Designing a minibinder against TATA-box-binding protein

The target is TATA-box-binding protein from Thermococcus, a saddle-shaped protein that recognizes promoter DNA. The site is a broad face of β-strands bordered by loops. Its strands mix hydrophobic residues such as valine and isoleucine with polar asparagines and positively charged lysines and arginines.

Target sequence: MLIAMEYKIVNIVVSGHLGSQINLEKLLELDNFSYDPEYYHGGYLRLSNGLSVTIYRTGKYIIPGVKRLEDIEPSFDEMIRYLSKLIDVSNAEKPKIRNLVISGKLEEKLSLEELAIKLPNVEYDPEQFPGLILKFNKSLTVLLFNSGRFVVVGAKSLEEAENAIKKLKKLLKS

Starting binder sequence: DDDEELVEAAAKIASIVSEEFEEYDDPDDEKKLLEDLQKRLKELAKENPKQPPEIKAIFKFIIRLFEELRQ

The binder has 71 residues and three helices. Helix 1 lies across the target's strands, helix 3 reaches toward target F129, I133 and V153, and the acidic N-terminus sits by target R149. Each variant is made from the current lead, the best design so far, and compared with it. All structures and outcomes here come from computed models and their interface scores, not from experiments.

1. What happens with E19→R + F66→L? The result is a large predicted loss. Binder E19, in helix 1, hydrogen-bonds to target N11 and the backbone of target G65, whereas arginine only rests against target P64. In helix 3, the smaller leucine gives up the phenylalanine's contacts with target N99 and V153. Either edit could be responsible, although arginine, long and unable to accept hydrogen bonds, looks a poor substitute for a carboxylate. The starting design remains the lead.

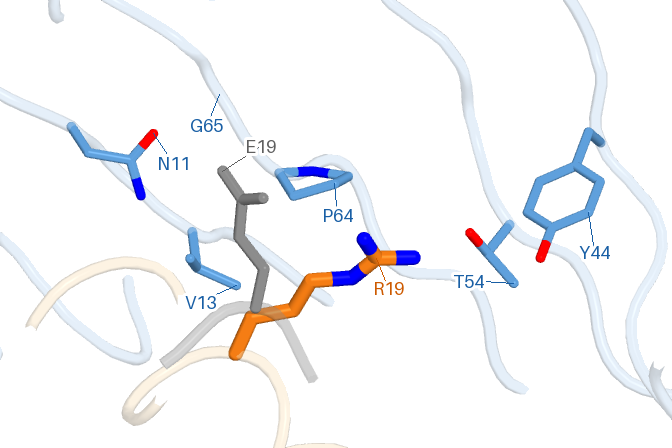
E19→R near target N11, P64 and G65, with the old side chain in gray, the new one in orange and target residues in blue. Here and below, any dashes link polar atoms that lie close in one sampled model; the description keeps to bonds found in a majority of the models.

2. How does E22→Q + Q71→W fare? Predicted binding is much weaker, and the pair is dropped. Glutamine in helix 1 still lies against target V13, I62 and R98, but loses the salt bridge to target K60 and the hydrogen bonds to target S15 and K60. The terminal tryptophan finds no lasting partner, where the original glutamine only grazed target K138. Helix 3 also loses contact with target L143 and V153, so the lost charge need not be the cause.

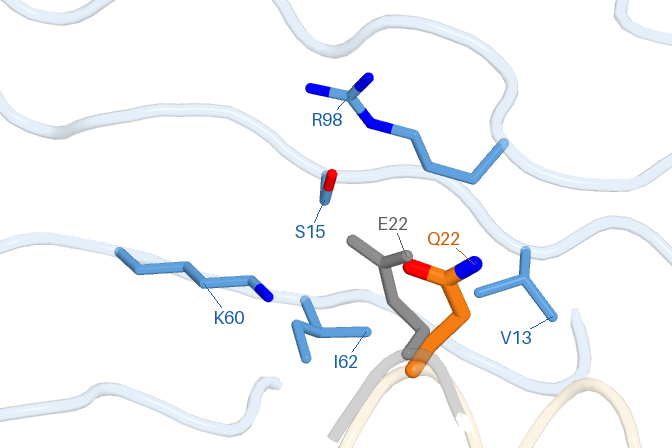
E22→Q beside target V13, S15, K60, I62 and R98.

3. What is the effect of A11→I + F61→Y? The pair is predicted to be tolerated, leaving the lead as it is. Isoleucine in helix 1 keeps the alanine's contacts with target V10 and V151 and extends to target S103. Tyrosine in helix 3 stays against target F129 and I133 but leaves target L143. Both positions appear to have room for extra bulk, with no net reward here.

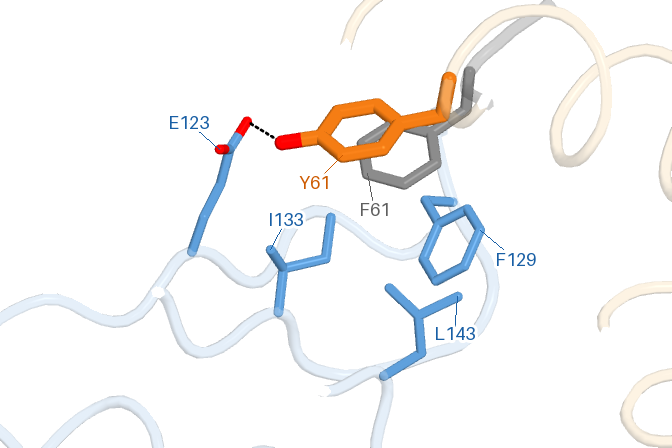
F61→Y among target E123, F129, I133 and L143.

4. What follows from A57→G + F61→L? The score is about level, so neither edit is kept. Binder position 57 only skims the target loop around Q128, with or without its methyl group. Leucine, like tyrosine, holds on to target F129 and I133 while losing target L143. An aromatic ring therefore seems unnecessary at binder position 61.

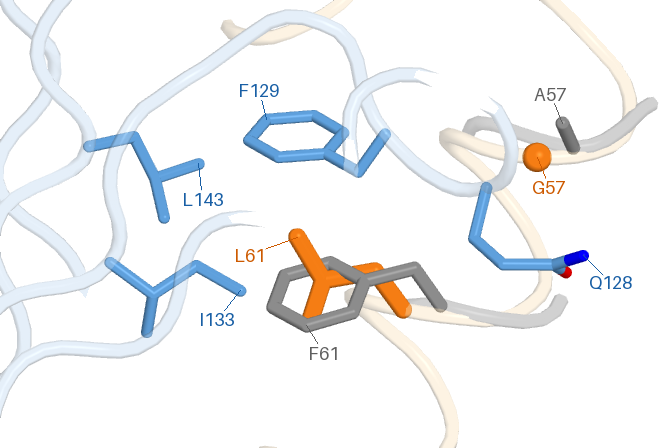
F61→L and A57→G near target Q128, F129, I133 and L143.

5. How does the design respond to E19→A + E68→L? This variant is predicted to be severely damaging and is discarded. Alanine touches target P64 but has no polar side chain to bond with target N11 or G65. In helix 3, leucine trades a salt bridge with target K135 for contact with target I133. Both edits remove polar interactions, though a second large loss involving binder position 19 suggests that its hydrogen bonds matter.

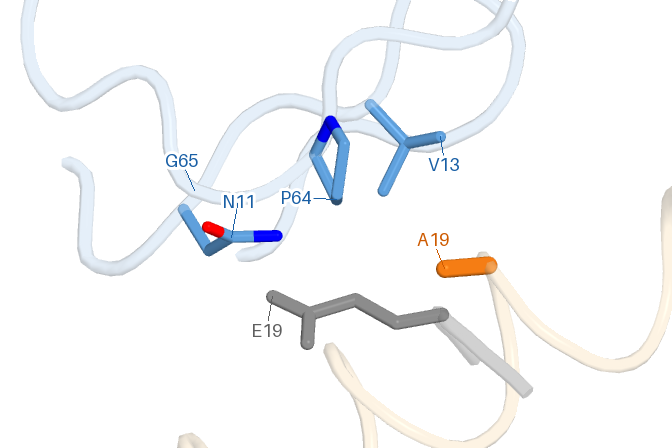
E19→A beside target N11, V13, P64 and G65.

6. What comes of E22→M + L69→V? Predicted binding is about the same, and the lead stands. Methionine lies against target V13 and R98, while valine in helix 3 meets target S139 just as leucine does. The salt bridge to target K60 disappears here without an overall penalty, so its absence alone is unlikely to explain variant 2.

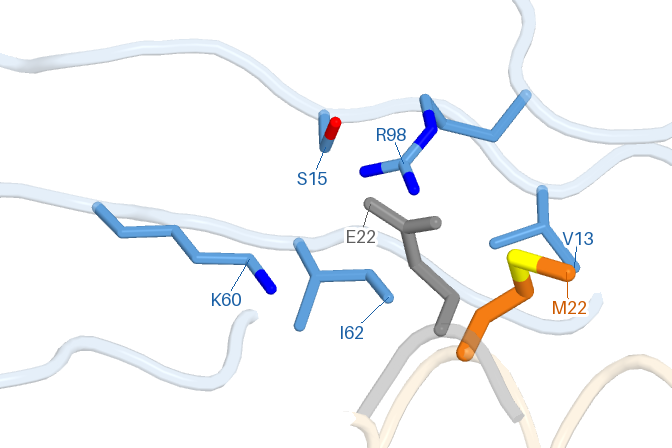
E22→M with target V13, S15, K60, I62 and R98.

7. What happens with V7→D + E19→L? The variant is far inferior by the score and is set aside. The model cannot place it on the target with confidence, so its contacts cannot be read. In the lead, binder V7 in helix 1 nestles against target F145 and R149, where a charged group might be costly to bury. Leucine at binder position 19 could not make the glutamate's hydrogen bonds. Both explanations are plausible, and neither is isolated.

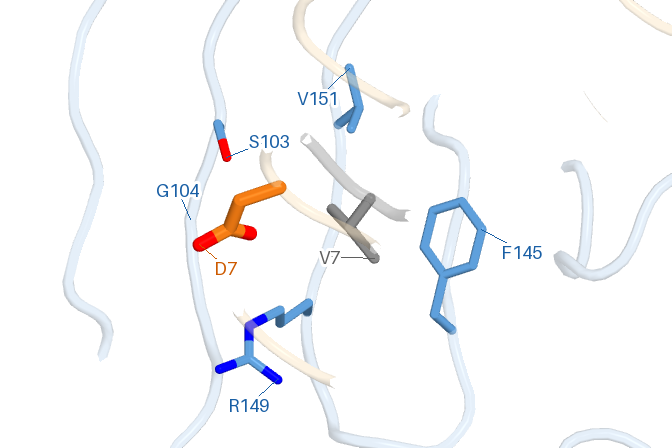
V7→D near target F145, R149 and V151, with the variant laid onto the earlier design's pose.

8. How does E4→V + Q71→Y turn out? There is no clear predicted change, and the lead is retained. Valine, near the start of helix 1, still touches target R149 but cannot form a salt bridge. The nearby binder D1 and D3 also pair with that arginine, which may make this charge dispensable. The terminal tyrosine makes no persistent contact, so why it fares differently from the tryptophan variant is unclear.

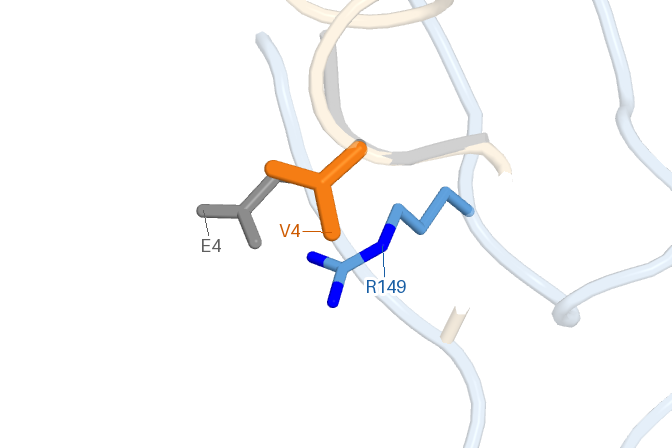
E4→V next to target R149.

9. What is the effect of V7→T + E19→D? These edits are predicted to be tolerated but are not adopted. Threonine has much the same shape as valine and keeps its contacts with target F145 and R149. Aspartate, one carbon shorter than glutamate, loses touch with target V13 yet preserves the hydrogen bonds to target N11 and G65. This supports the idea that those bonds count for more than the length of the side chain.

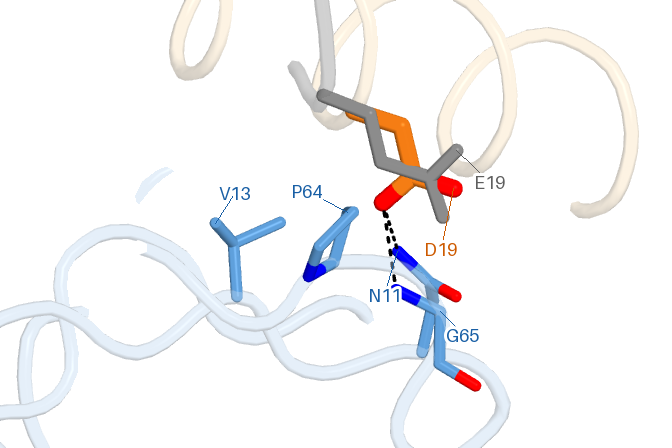
E19→D beside target N11, V13, P64 and G65.

10. What follows from A9→I + E19→N? The result is a predicted gain, and this variant becomes the current lead. Asparagine keeps the hydrogen bonds to target N11 and the G65 backbone, along with the contact with target P64. A neutral amide may suit this spot because it makes those bonds without burying a charge. Binder position 9, in helix 1, has no stable contact with the target before or after, though isoleucine could act through the binder's fold, so the credit stays with the pair. Elsewhere, binder E22 gains contact with target N99, and binder D29 in helix 2 hydrogen-bonds to target Y40.

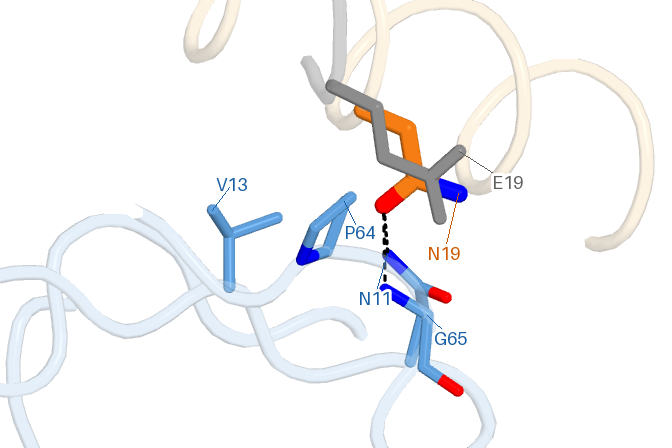
E19→N beside target N11, V13, P64 and G65.

11. How does L6→I + E23→I fare? It scores about level with the current lead and is not kept. Isoleucine at binder position 6 only brushes target P130, which leucine meets more fully. At the far end of helix 1, the other isoleucine loses a hydrogen bond to target T54 and shifts from target I62 to P64. Its backbone still bonds to target Y56, an interaction that needs no polar side chain and may help explain the tolerance.

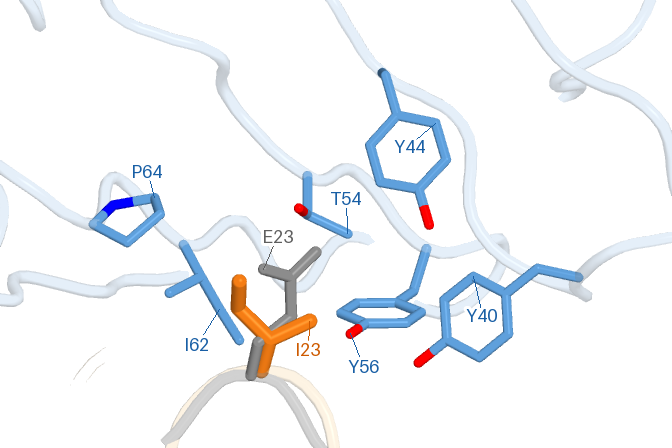
E23→I near target T54, Y56, I62 and P64.

12. What comes of V7→T + D36→V? Predicted binding is essentially unchanged, as is the lead. Threonine again matches valine against target F145 and R149, so a small branched side chain seems sufficient there. Binder D36 in helix 2 is only at the fringe of target Y39, and valine makes no regular contact in its place.

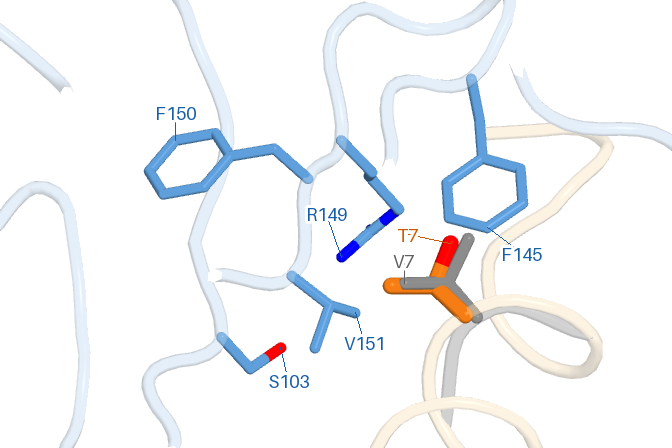
V7→T among target S103, F145, R149 and V151.

13. How does the design respond to F61→T + L69→M? The pair is predicted to be advantageous, and it joins A9→I + E19→N in the current lead. Threonine gives up contact with target I133, stays against target F129 and adds a hydrogen bond to the backbone of target Q128. Methionine meets target S139 as leucine does. The new hydrogen bond is a plausible source of the gain, since neither tyrosine nor leucine at binder position 61 makes it, but methionine's share cannot be separated.

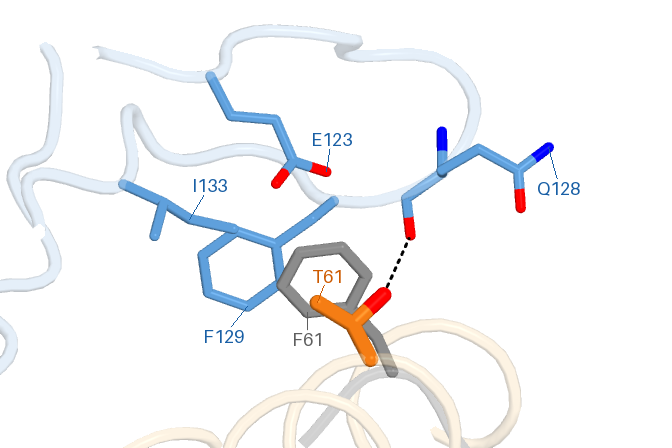
F61→T near target E123, Q128, F129 and I133.

14. What happens with V7→I + D25→W? Predicted binding is weaker, so the current lead stays. Isoleucine still meets target F145 and R149, but binder D1 loses its hold on that arginine and binder D3 its bond to the backbone of target S147. In the loop after helix 1, tryptophan lies against target K60 in place of the aspartate's salt bridge. The loss could reflect crowding near the binder's N-terminus, the missing charge pair, or both.

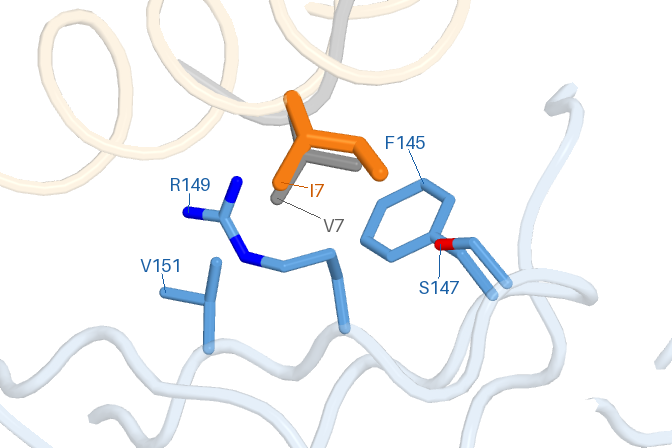
V7→I beside target F145, S147, R149 and V151.

15. How does S18→A + L65→I turn out? The edits are predicted to be tolerated, without displacing the lead. Binder S18 in helix 1 now only skims target N11, V13, N99 and V101, and alanine does the same, so the hydroxyl seems to contribute little. Isoleucine in helix 3 keeps contact with target I133 and adds target T141, with no clear benefit.

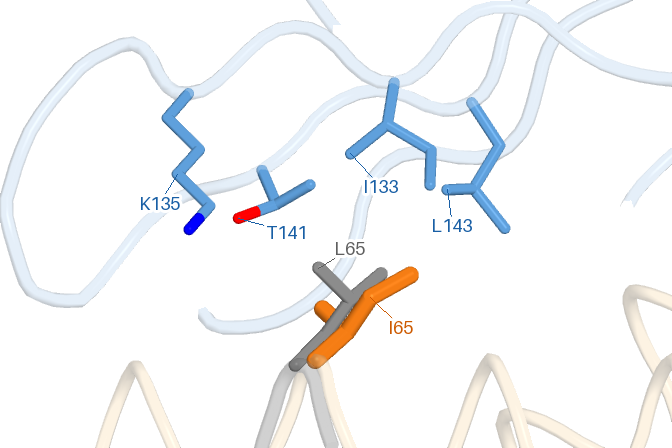
L65→I among target I133, K135, T141 and L143.

16. What is the effect of D3→E + E23→D? This variant is inferior by the score and is dropped. The longer glutamate in the N-terminal loop adds a hydrogen bond to the backbone of target N146 but loses its salt bridge with target R149, as does binder D1. Aspartate at binder position 23 keeps the bonds to target T54 and Y56. The changes around the arginine are suspect, yet variant 3 loses the same salt bridges with no net cost, so the contacts do not fully explain this result.

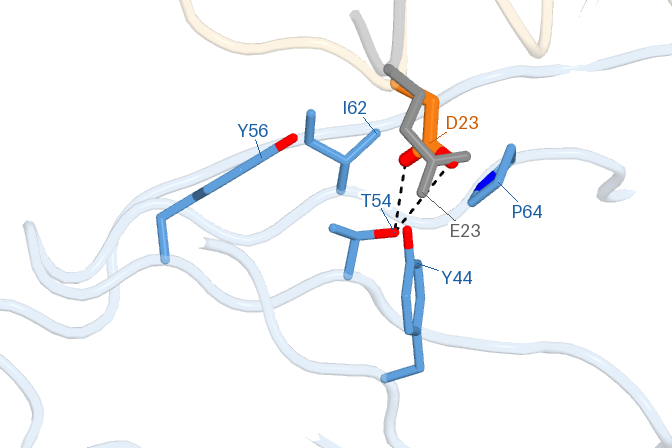
E23→D near target Y44, T54, Y56, I62 and P64.

17. What follows from E4→Y + E22→H? The prediction is about neutral, and neither edit is carried forward. Tyrosine rests against target R149 without the glutamate's salt bridge. Histidine keeps the contacts with target V13, R98 and N99 but drops the hydrogen bond to that asparagine. As in variants 6 and 8, these binder positions seem able to do without a negative charge.

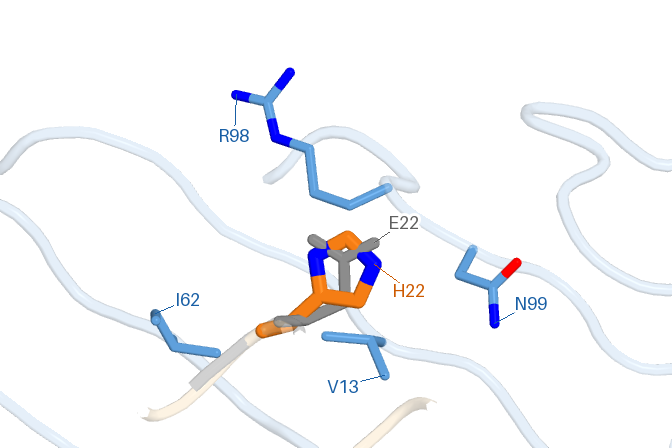
E22→H beside target V13, I62, R98 and N99.

18. How does A11→V + F66→M fare? Predicted binding is comparable, and the lead holds. Valine stays against target V10 but loses target V151, while methionine only grazes target V153, which phenylalanine contacts more fully. Binder D1 and D3 release target R149 as binder E8 pairs with it, and binder Y24 gains a hydrogen bond to target Y44. These exchanges may offset one another.

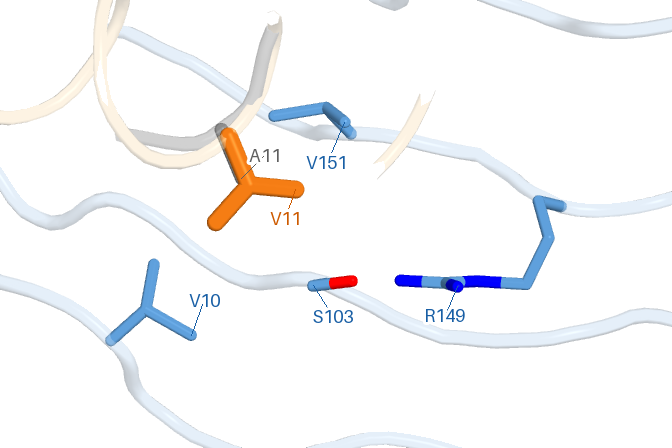
A11→V near target V10, S103, R149 and V151.

The best design overall is variant 13, which carries A9→I + E19→N + F61→T + L69→M. It is superior to the start by the score, and its interface is modelled with confidence, although whether it really binds is unknown.

Final binder sequence: DDDEELVEIAAKIASIVSNEFEEYDDPDDEKKLLEDLQKRLKELAKENPKQPPEIKAIFKTIIRLFEEMRQ

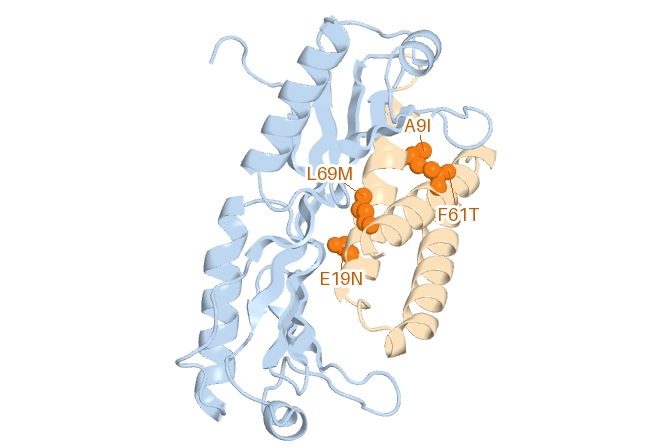
The whole final complex, with the target in pale blue, the binder in pale orange and side chains that differ from the start as orange spheres.

What does this target want from a binder? Because edits come in pairs, the lessons are inferences. Most consistently, the predictions favor a side chain at binder position 19 that hydrogen-bonds to target N11 and G65: asparagine appears in the best design, and glutamate and aspartate also serve. At binder position 61, they favor threonine bonding to the backbone of target Q128, in company with methionine at 69.

Around these, the favored design covers hydrophobic patches, with valine or threonine at binder position 7 against target F145, a nonpolar residue at 11 against target V10, and helix 3 residues at 58, 62, 65 and 66 against target F129, L143, I133 and V153, respectively. It keeps an acidic N-terminus by target R149, binder D25 by target K60 and binder E68 by target K135, while helix 2 meets target Y39, Y40 and H41. Binder positions 4, 18 and 36 appear more forgiving.

The predictions argue most strongly against arginine, alanine or leucine at binder position 19. With less certainty, they also disfavor aspartate or isoleucine at 7, removing the charge at 25 or 68, and the pairs D3→E + E23→D and E22→Q + Q71→W.